# Fitting a nanobody to a helical face of an AAA domain

A protein surface that mixes exposed aromatic rings with charged side chains poses a double problem: a binder must cover the nonpolar groups without stranding the charges. The target here, an ATPase dynein-related AAA domain-containing protein from Desulforamulus profundi, offered such a surface. All structures and binding effects described were computed, and none was tested experimentally.

Target sequence: MPDNLHIIGTMNSADRSIAIVDVAVRRRFAFVKLWPQMEVVQHIAGPLMQKAFMELVSIFVEHAGEDALALVPGHSYFLQKDDNKAPQQLRVNLAPLLEEYLSQGYVAGFSDHIRAYLQWIESL

Starting nanobody: QVQLQESGGGLVQAGGSLRLSCAASGSTIKDEFVGWYRQAPGKQREFVAISRGGNSLYAGSVKGRFTISRDNAKNTVYLQMNSLEPEDTAVYYCNVFIGEADYWGQGTQVTVSA

The predicted pose of the binder on its target:
């Protein structure tokens, strides 16, 4: 059997343990958890917060390893309809979390992208 | 039983375009996660794109060049690949996640020559 053979057609608790061998399938579990959050932001947040969440999600999806992908900040940081209030909310609530990620080395593989995102928040 | 059939692979020169198709049968894909993954020789299968409900996410290496889409009437997933480069050479796999199970196509070869 090829090393990359998957359990085709089903995925349950045991199949999820087997799927740990395939990095691509493991990332899909993170997407299943992330998608409802993206939908909430799209329905109740204003345009700036929608952009802020989607840009941050994109950074993690594009650059994070499996473990760091689970660290995407939750949608609660982005629940603001008023684009005039959103920048301060991002700077007060979200930025300290991302600074802690940088300090703890949780995003070391893509820290430049996280620092650029923080600079963008400061420029709002 | 859910089955996926990829097509549209082939040989293309760098800078060119291809459109991959993945026809699904045995279940509708309308509200399901659909995705594309690829595997180059000697490498692990890597994420390319995923979509559900109007949202799409891409690997950094393909963002801005590749577009995932679907046609629900044809129960088919697409990957439009533009500005192809030799590093895009791989076997491309369609994936659908339904009822906590992953379904995979057989793969289609894409080869990008310099």
């Amino acid at each position: 059997m090829p090393d990359n053979l998957h359990i085709i057609g089903t995925m349950n608790s045991a199949d999820r343990s087997i799927a740990i061998v395939d990095v691509a399938v493991r990332r899909r579990f993170a997407f299943v958890k992330l998608w409802p959050q993206m939908e909430v932001v799209q329905h109740i947040a204003g345009p700036l917060m929608q952009k802020a969440f989607m840009e941050l999600v994109s950074i993690f999806v594009e650059h994070a390893g499996e473990d760091a992908l689970a660290l995407v900040p939750g949608h609660s940081y982005f629940l603001q309809k008023d684009d005039n209030k959103a920048p301060q909310q991002l700077r007060v609530n979200l930025a300290p979390l991302l600074e802690e990620y940088l300090s703890q080395g949780y995003v070391a593989g893509f820290s430049d992208h996280i620092r650029a995102y923080l600079q963008w928040i400061e420029s709002l | 039983q859910v089955q996926l059939q990829e097509s549209g692979g082939g040989l293309v020169q760098a800078g060119g375009s291809l459109r991959l198709s993945c026809a699904a049968s045995g279940s509708t894909i309308k509200d399901e996660f659909v995705g594309w993954y690829r595997q180059a020789p000697g490498k692990q299968r890597e994420f390319v794109a995923i979509s559900r409900g109007g949202n799409s996410l891409y690997a950094g290496s393909v963002k801005g060049r590749f577009t995932i889409s679907r046609d629900n009437a044809k129960n088919t997933v697409y990957l439009q690949m533009n500005s192809l480069e030799p590093e895009d050479t791989a076997v491309y796999y369609c994936n659908v996640f339904i009822g906590e199970a992953d379904y995979w196509g057989q793969g289609t070869q894409v080869t990008v020559s310099a």

Numbering is sequential along each chain and follows no antibody scheme. Initially, binder F33, I50, R52, N55 and L57 surrounded target W35, while binder R52 and D102 formed salt bridges with target E39 and R28, respectively. Each round changed the parent, the best nanobody up to that point.

## The CDR2 and CDR3 contacts

Round 1 combined R52K, L57I and A101R, which was predicted to be severely damaging. In the parent, R52 lay against target W35, hydrogen-bonded to it through the backbone and paired with target E39. Lysine keeps the charge but lacks arginine's flat guanidinium group, a possible cause, although no reliable pose remained to inspect.

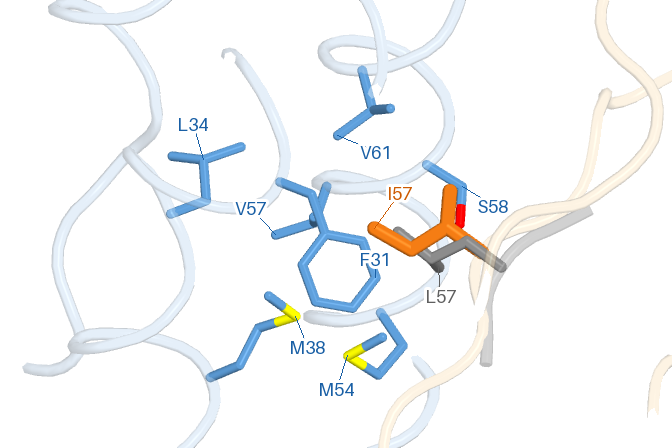
Binder L57I near target F31, M38 and V61, with the old side chain gray, the new one orange and target residues blue. These views use one predicted model apiece and draw its polar contacts as dashes; the description keeps to bonds found in a majority of the models.

In round 2, F97L, D102A and Y103L were also predicted to do severe damage, leaving no credible complex. CDR3 had met target R28 through the ring of F97 and the carboxylate of D102. Alanine could not preserve that salt bridge, which may have mattered.

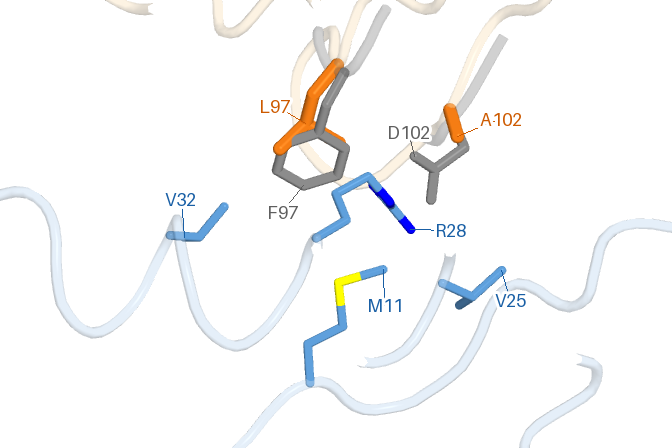
Binder F97L and D102A near target V25, R28 and V32.

Round 3 brought R52S, F97K and Y103R, with a strongly damaging prediction. No placement was dependable. Serine was probably too short to cover target W35, and lysine put a positive charge where F97 had touched the positive target R28.

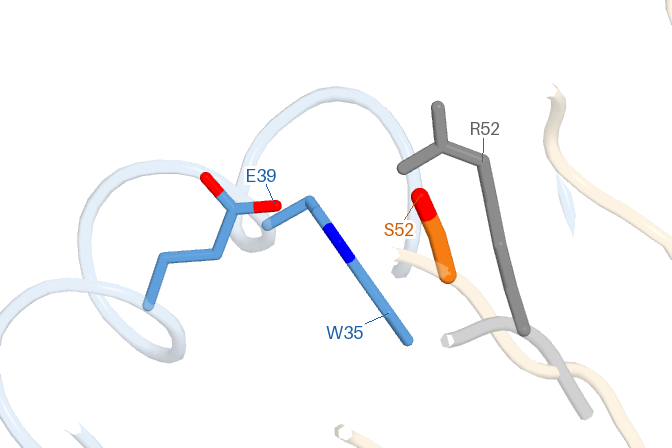
Binder R52S beside target W35 and E39.

The changes of round 4, N55L, L57I and F97L, were predicted to be advantageous and formed the new parent. Binder N55 had hydrogen-bonded to target Q42; leucine instead packed against target W35, M38, Q42 and M54. Binder I57 kept target F31 and W35 while exchanging V57 and V61 for M38 and M54. In CDR3, L97 met target F29 in place of R28 and V32. Fuller nonpolar coverage of the methionines plausibly helped, though no change was isolated.

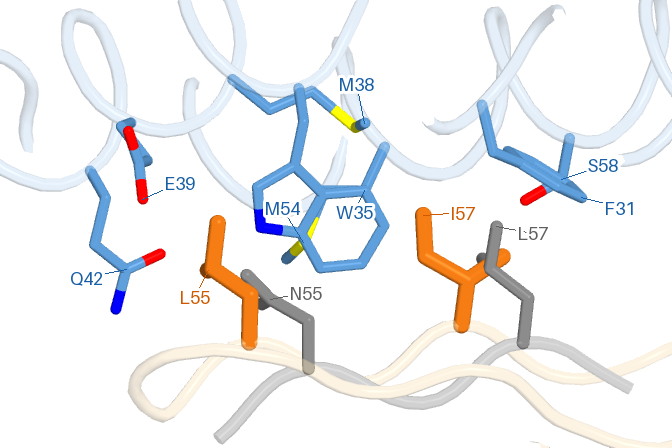
Binder L57I and N55L among target F31, W35, M38, Q42 and M54.

## The surface around target F31 and W35

Round 5 introduced I50S, S51F and N95S, a set predicted to be very damaging. The model found no convincing pose. Binder I50 had spanned target R28, F31 and W35, so a small polar replacement may have hollowed out the interface. The hydrogen bond from binder N95 to target R28 was also at stake.

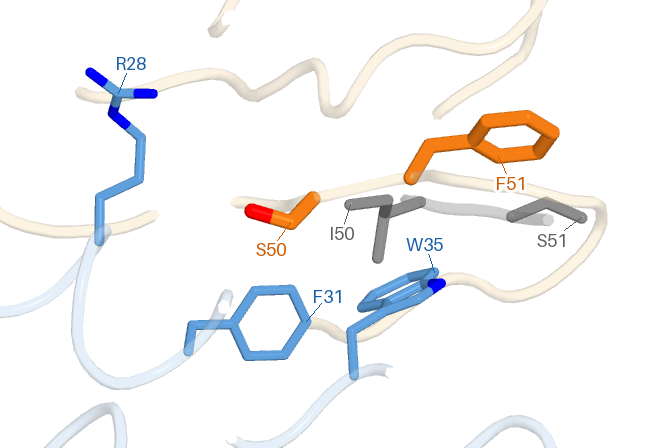
Binder I50S and S51F near target R28, F31 and W35.

For round 6, F33L, I57F and L97I, the prediction was damaging. Binder L33 still touched target V32 and W35, F57 extended to target V57 and S58, and I97 moved from target F29 to R28 and V32. However, binder I50 and N95 both lost target R28. The larger ring may have disturbed the surrounding fit.

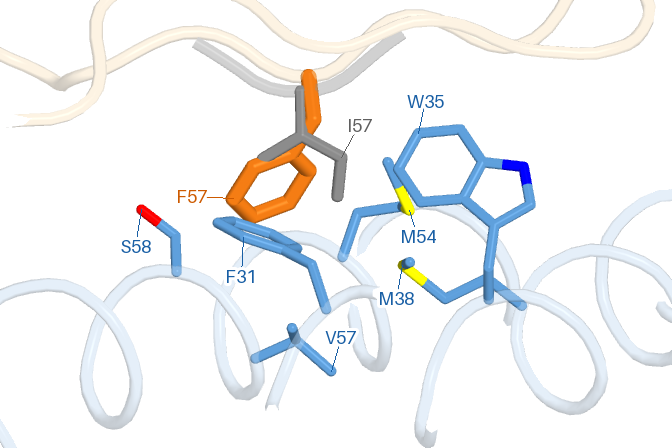
Binder I57F among target F31, W35, M38, M54, V57 and S58.

R52G, I57Q and D102R made up round 7 and were predicted to be highly damaging, with no trustworthy pose. Glycine removed the partner of target E39, glutamine brought an amide into nonpolar surroundings, and arginine faced target R28 with a like charge. Any of these could have contributed.

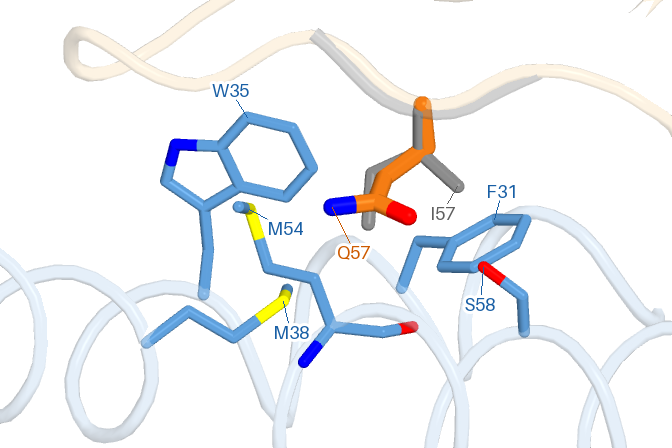
Binder I57Q laid onto the parent's pose near target F31, W35, M38 and M54.

Severe damage was predicted for round 8, which joined F33W, Y58F and D102G. The complex could not be modeled reliably. Tryptophan may have crowded the CDR1 contact with target V32 and W35, while glycine removed the charge facing target R28. Binder Y58 had only grazed target E62.

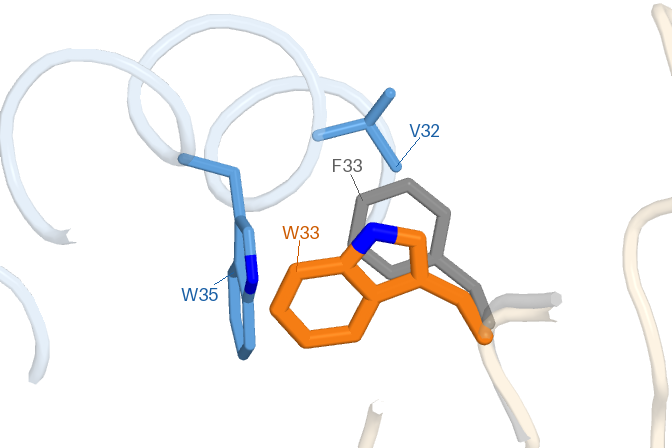
Binder F33W laid onto the parent's pose beside target V32 and W35.

Round 9 tested I50M, L55Y and D102Y, together predicted to be damaging. Binder M50 and Y55 kept their predecessors' neighbors, but Y102 packed on target V25 instead of pairing with R28. The nanobody shifted, and its R52 parted from target E39. Nonpolar contact apparently did not compensate for the lost salt bridges.

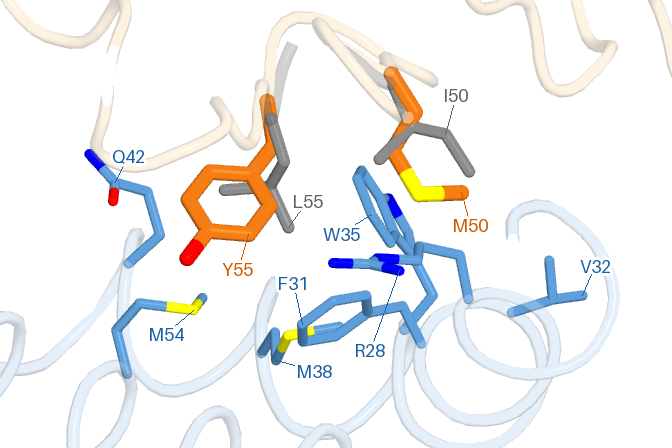
Binder L55Y and I50M near target F31, W35, M38 and M54, with the parent laid onto the new pose.

## The methionine patch and the charged rim

With L55E, Y58F and L97E, round 10 was predicted to be severely damaging and yielded no dependable pose. Binder L55 had covered target M38 and M54, and L97 had touched target F29. Carboxylates are costly to strip of water, which probably made them poor substitutes.

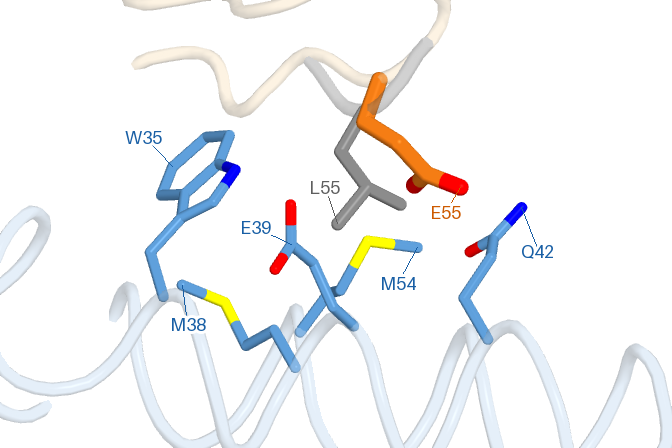
Binder L55E laid onto the parent's pose near target W35, M38, E39 and M54.

The prediction for K30S, L55F and L97F in round 11 was damaging. Binder position 30 made no lasting contact before or after. F55 additionally reached target F31, and F97 added target R28 and V32, but the pose moved, separating binder F47 from target F31 and binder I50 from target W35. The rings seemed to gain contacts at their neighbors' expense.

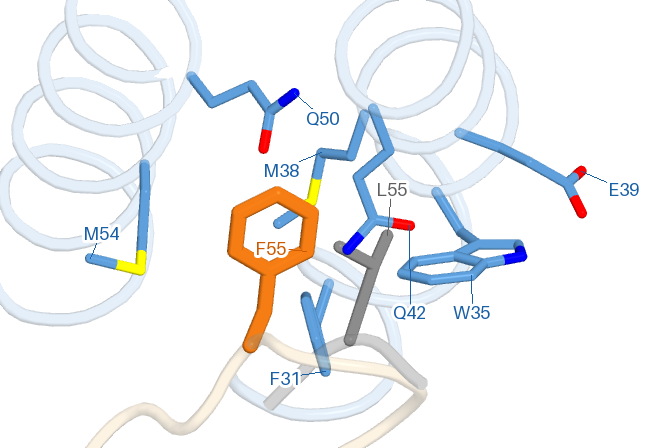
Binder L55F among target F31, W35, M38, Q42 and M54.

Round 12 comprised F33Y, S51K and R52A, predicted to be strongly damaging. No binding arrangement was convincing. Binder S51 had scarcely met target W35, whereas F33 and R52 both packed against it. An added hydroxyl and a truncated arginine may have spoiled that cover, and alanine could not pair with target E39.

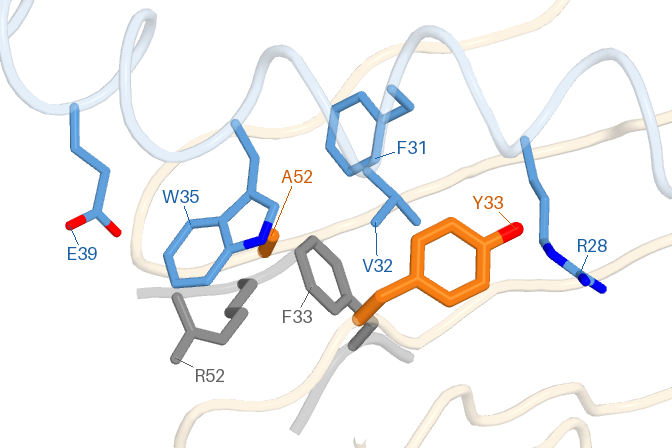
Binder F33Y and R52A near target V32, W35 and E39.

In round 13, A59G, L97Y and D102M were predicted to cause severe damage. Binder position 59 stayed peripheral. Y97 left target F29 to hydrogen-bond with R28, while M102 traded the salt bridge for packing on target A24 and V25. The pose shifted, and binder Y37 and I50 lost target R28, suggesting that the hydrogen bond was no substitute for the charge pair.

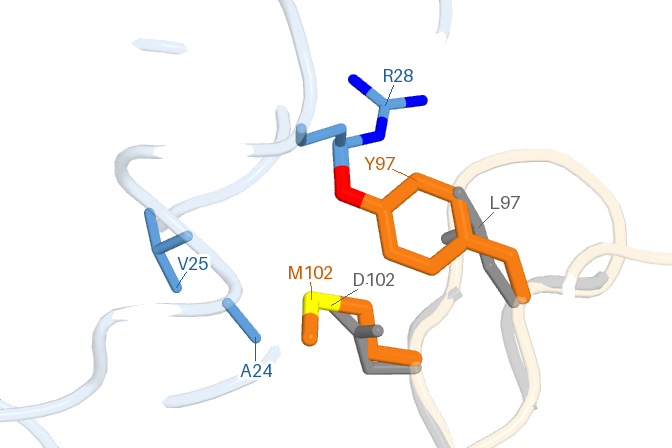
Binder D102M and L97Y near target A24, V25 and R28, with the parent laid onto the new pose.

## The nonpolar side chains of CDR2

Round 14 used I50L, L55F and L97I, and was predicted to be damaging. Binder L50 lost target F31, F55 lost target M54, and I97 exchanged target F29 for R28. Framework K63 also lost a salt bridge to target E55. Since every replacement was nonpolar, shape was the likely difficulty.

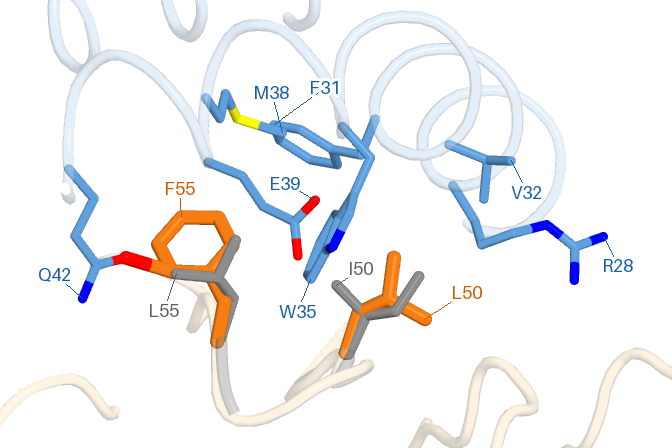
Binder L55F and I50L near target R28, F31, W35 and M38, with the parent laid onto the new pose.

A damaging effect was predicted for I50Y, I57V and L97F in round 15. Binder Y50 hydrogen-bonded to target R28 but abandoned F31 and W35, and the shorter V57 no longer reached target M38. Binder F97 added packing on target R28, apparently too little to offset the thinner coverage.

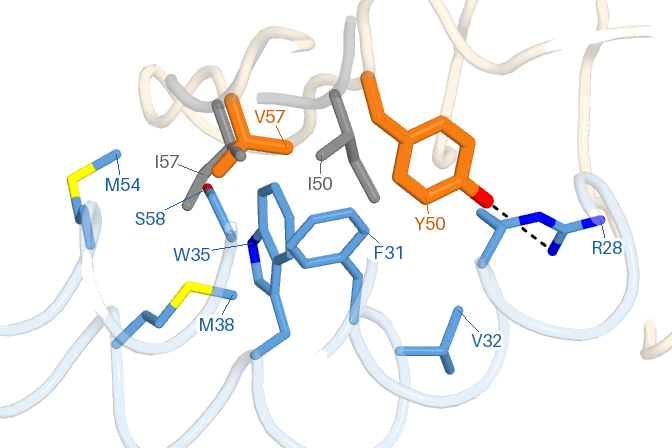
Binder I57V and I50Y near target R28, F31, W35 and M38.

Round 16 combined R52V, I57Q and D102N, predicted to be very damaging. The pose could not be established. Asparagine resembles aspartate but is neutral, so the binder lost its charged partners for both target R28 and E39. Glutamine again brought polarity to the methionine patch.

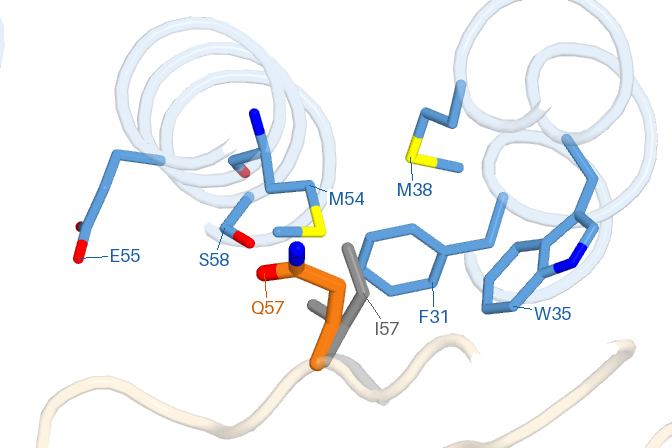
Binder I57Q laid onto the parent's pose near target F31, W35, M38 and M54.

I57M, A59V and N95S, in round 17, were predicted to be advantageous and became the parent. Binder M57 retained target F31, W35, M38 and M54, while V59, like alanine, only brushed target E62. S95 gave up the hydrogen bond to target R28, and framework F47 gained target A24. Flexible methionine may have fitted more comfortably, but the contacts did not clearly explain the gain.

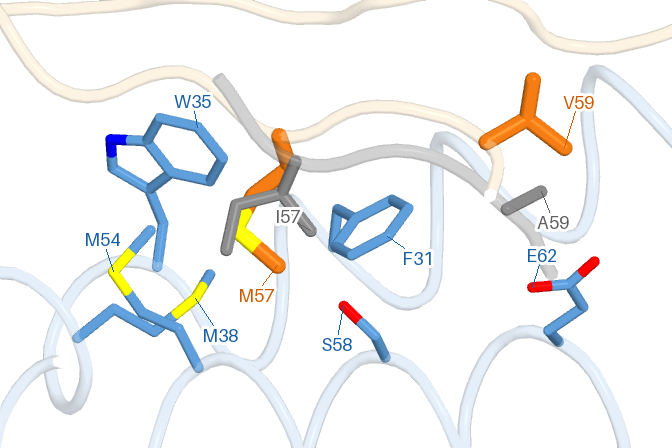
Binder I57M and A59V near target F31, W35, M38, M54 and E62.

Round 18 applied L55F, M57L and L97F, with severe damage predicted and no reliable pose. Binder L55 and M57 had shared target W35, M38 and M54, while L97 lightly touched target R28 and V32. Because L57 and F97 had both occurred in the starting complex, the trouble may have lain in their combination with bulky F55 or the other inherited changes.

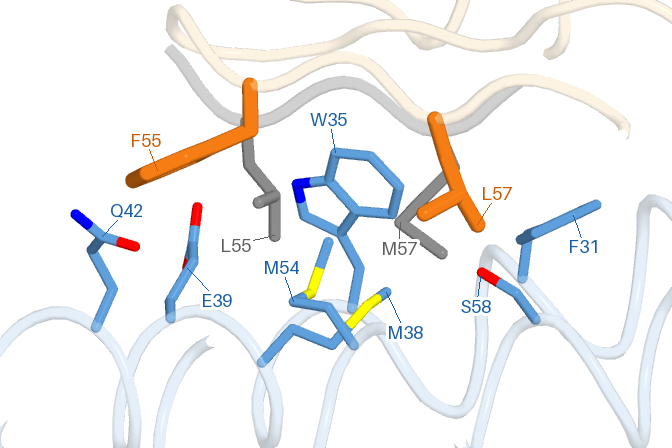
Binder L55F and M57L among target F31, W35, M38 and M54.

## The whole interface

The best design came from round 17 and carried N55L, L57M, A59V, N95S and F97L. It was predicted to improve on the start, with moderate confidence in its interface.

Final nanobody: QVQLQESGGGLVQAGGSLRLSCAASGSTIKDEFVGWYRQAPGKQREFVAISRGGLSMYVGSVKGRFTISRDNAKNTVYLQMNSLEPEDTAVYYCSVLIGEADYWGQGTQVTVSA

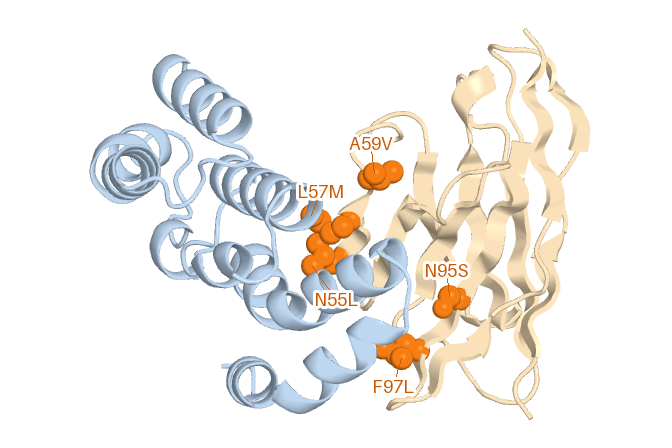
The final complex, with the target pale blue, the binder pale orange and side chains that differ from the start as orange spheres.

The predictions favored close nonpolar coverage of target F31, W35, M38 and M54. In the binder, this meant phenylalanine at 33, isoleucine at 50, leucine at 55 and methionine or isoleucine at 57, with leucine at 97 nearer the edge. Framework Y37, F47 and W104 extended the packing to target A24 and V25, while R45 and K63 paired with target D22 and E55.

They also favored keeping binder R52 opposite target E39 and binder D102 opposite target R28, since every variant replacing either fared worse. Aromatic rings at binder positions 50, 55 and 57, charges at 55 and 97, and glutamine at 57 appeared only in disfavored designs. Because changes always came in groups, these preferences remain inferences, but they point toward a snug aliphatic center flanked by complementary charges, and away from added bulk or buried polarity.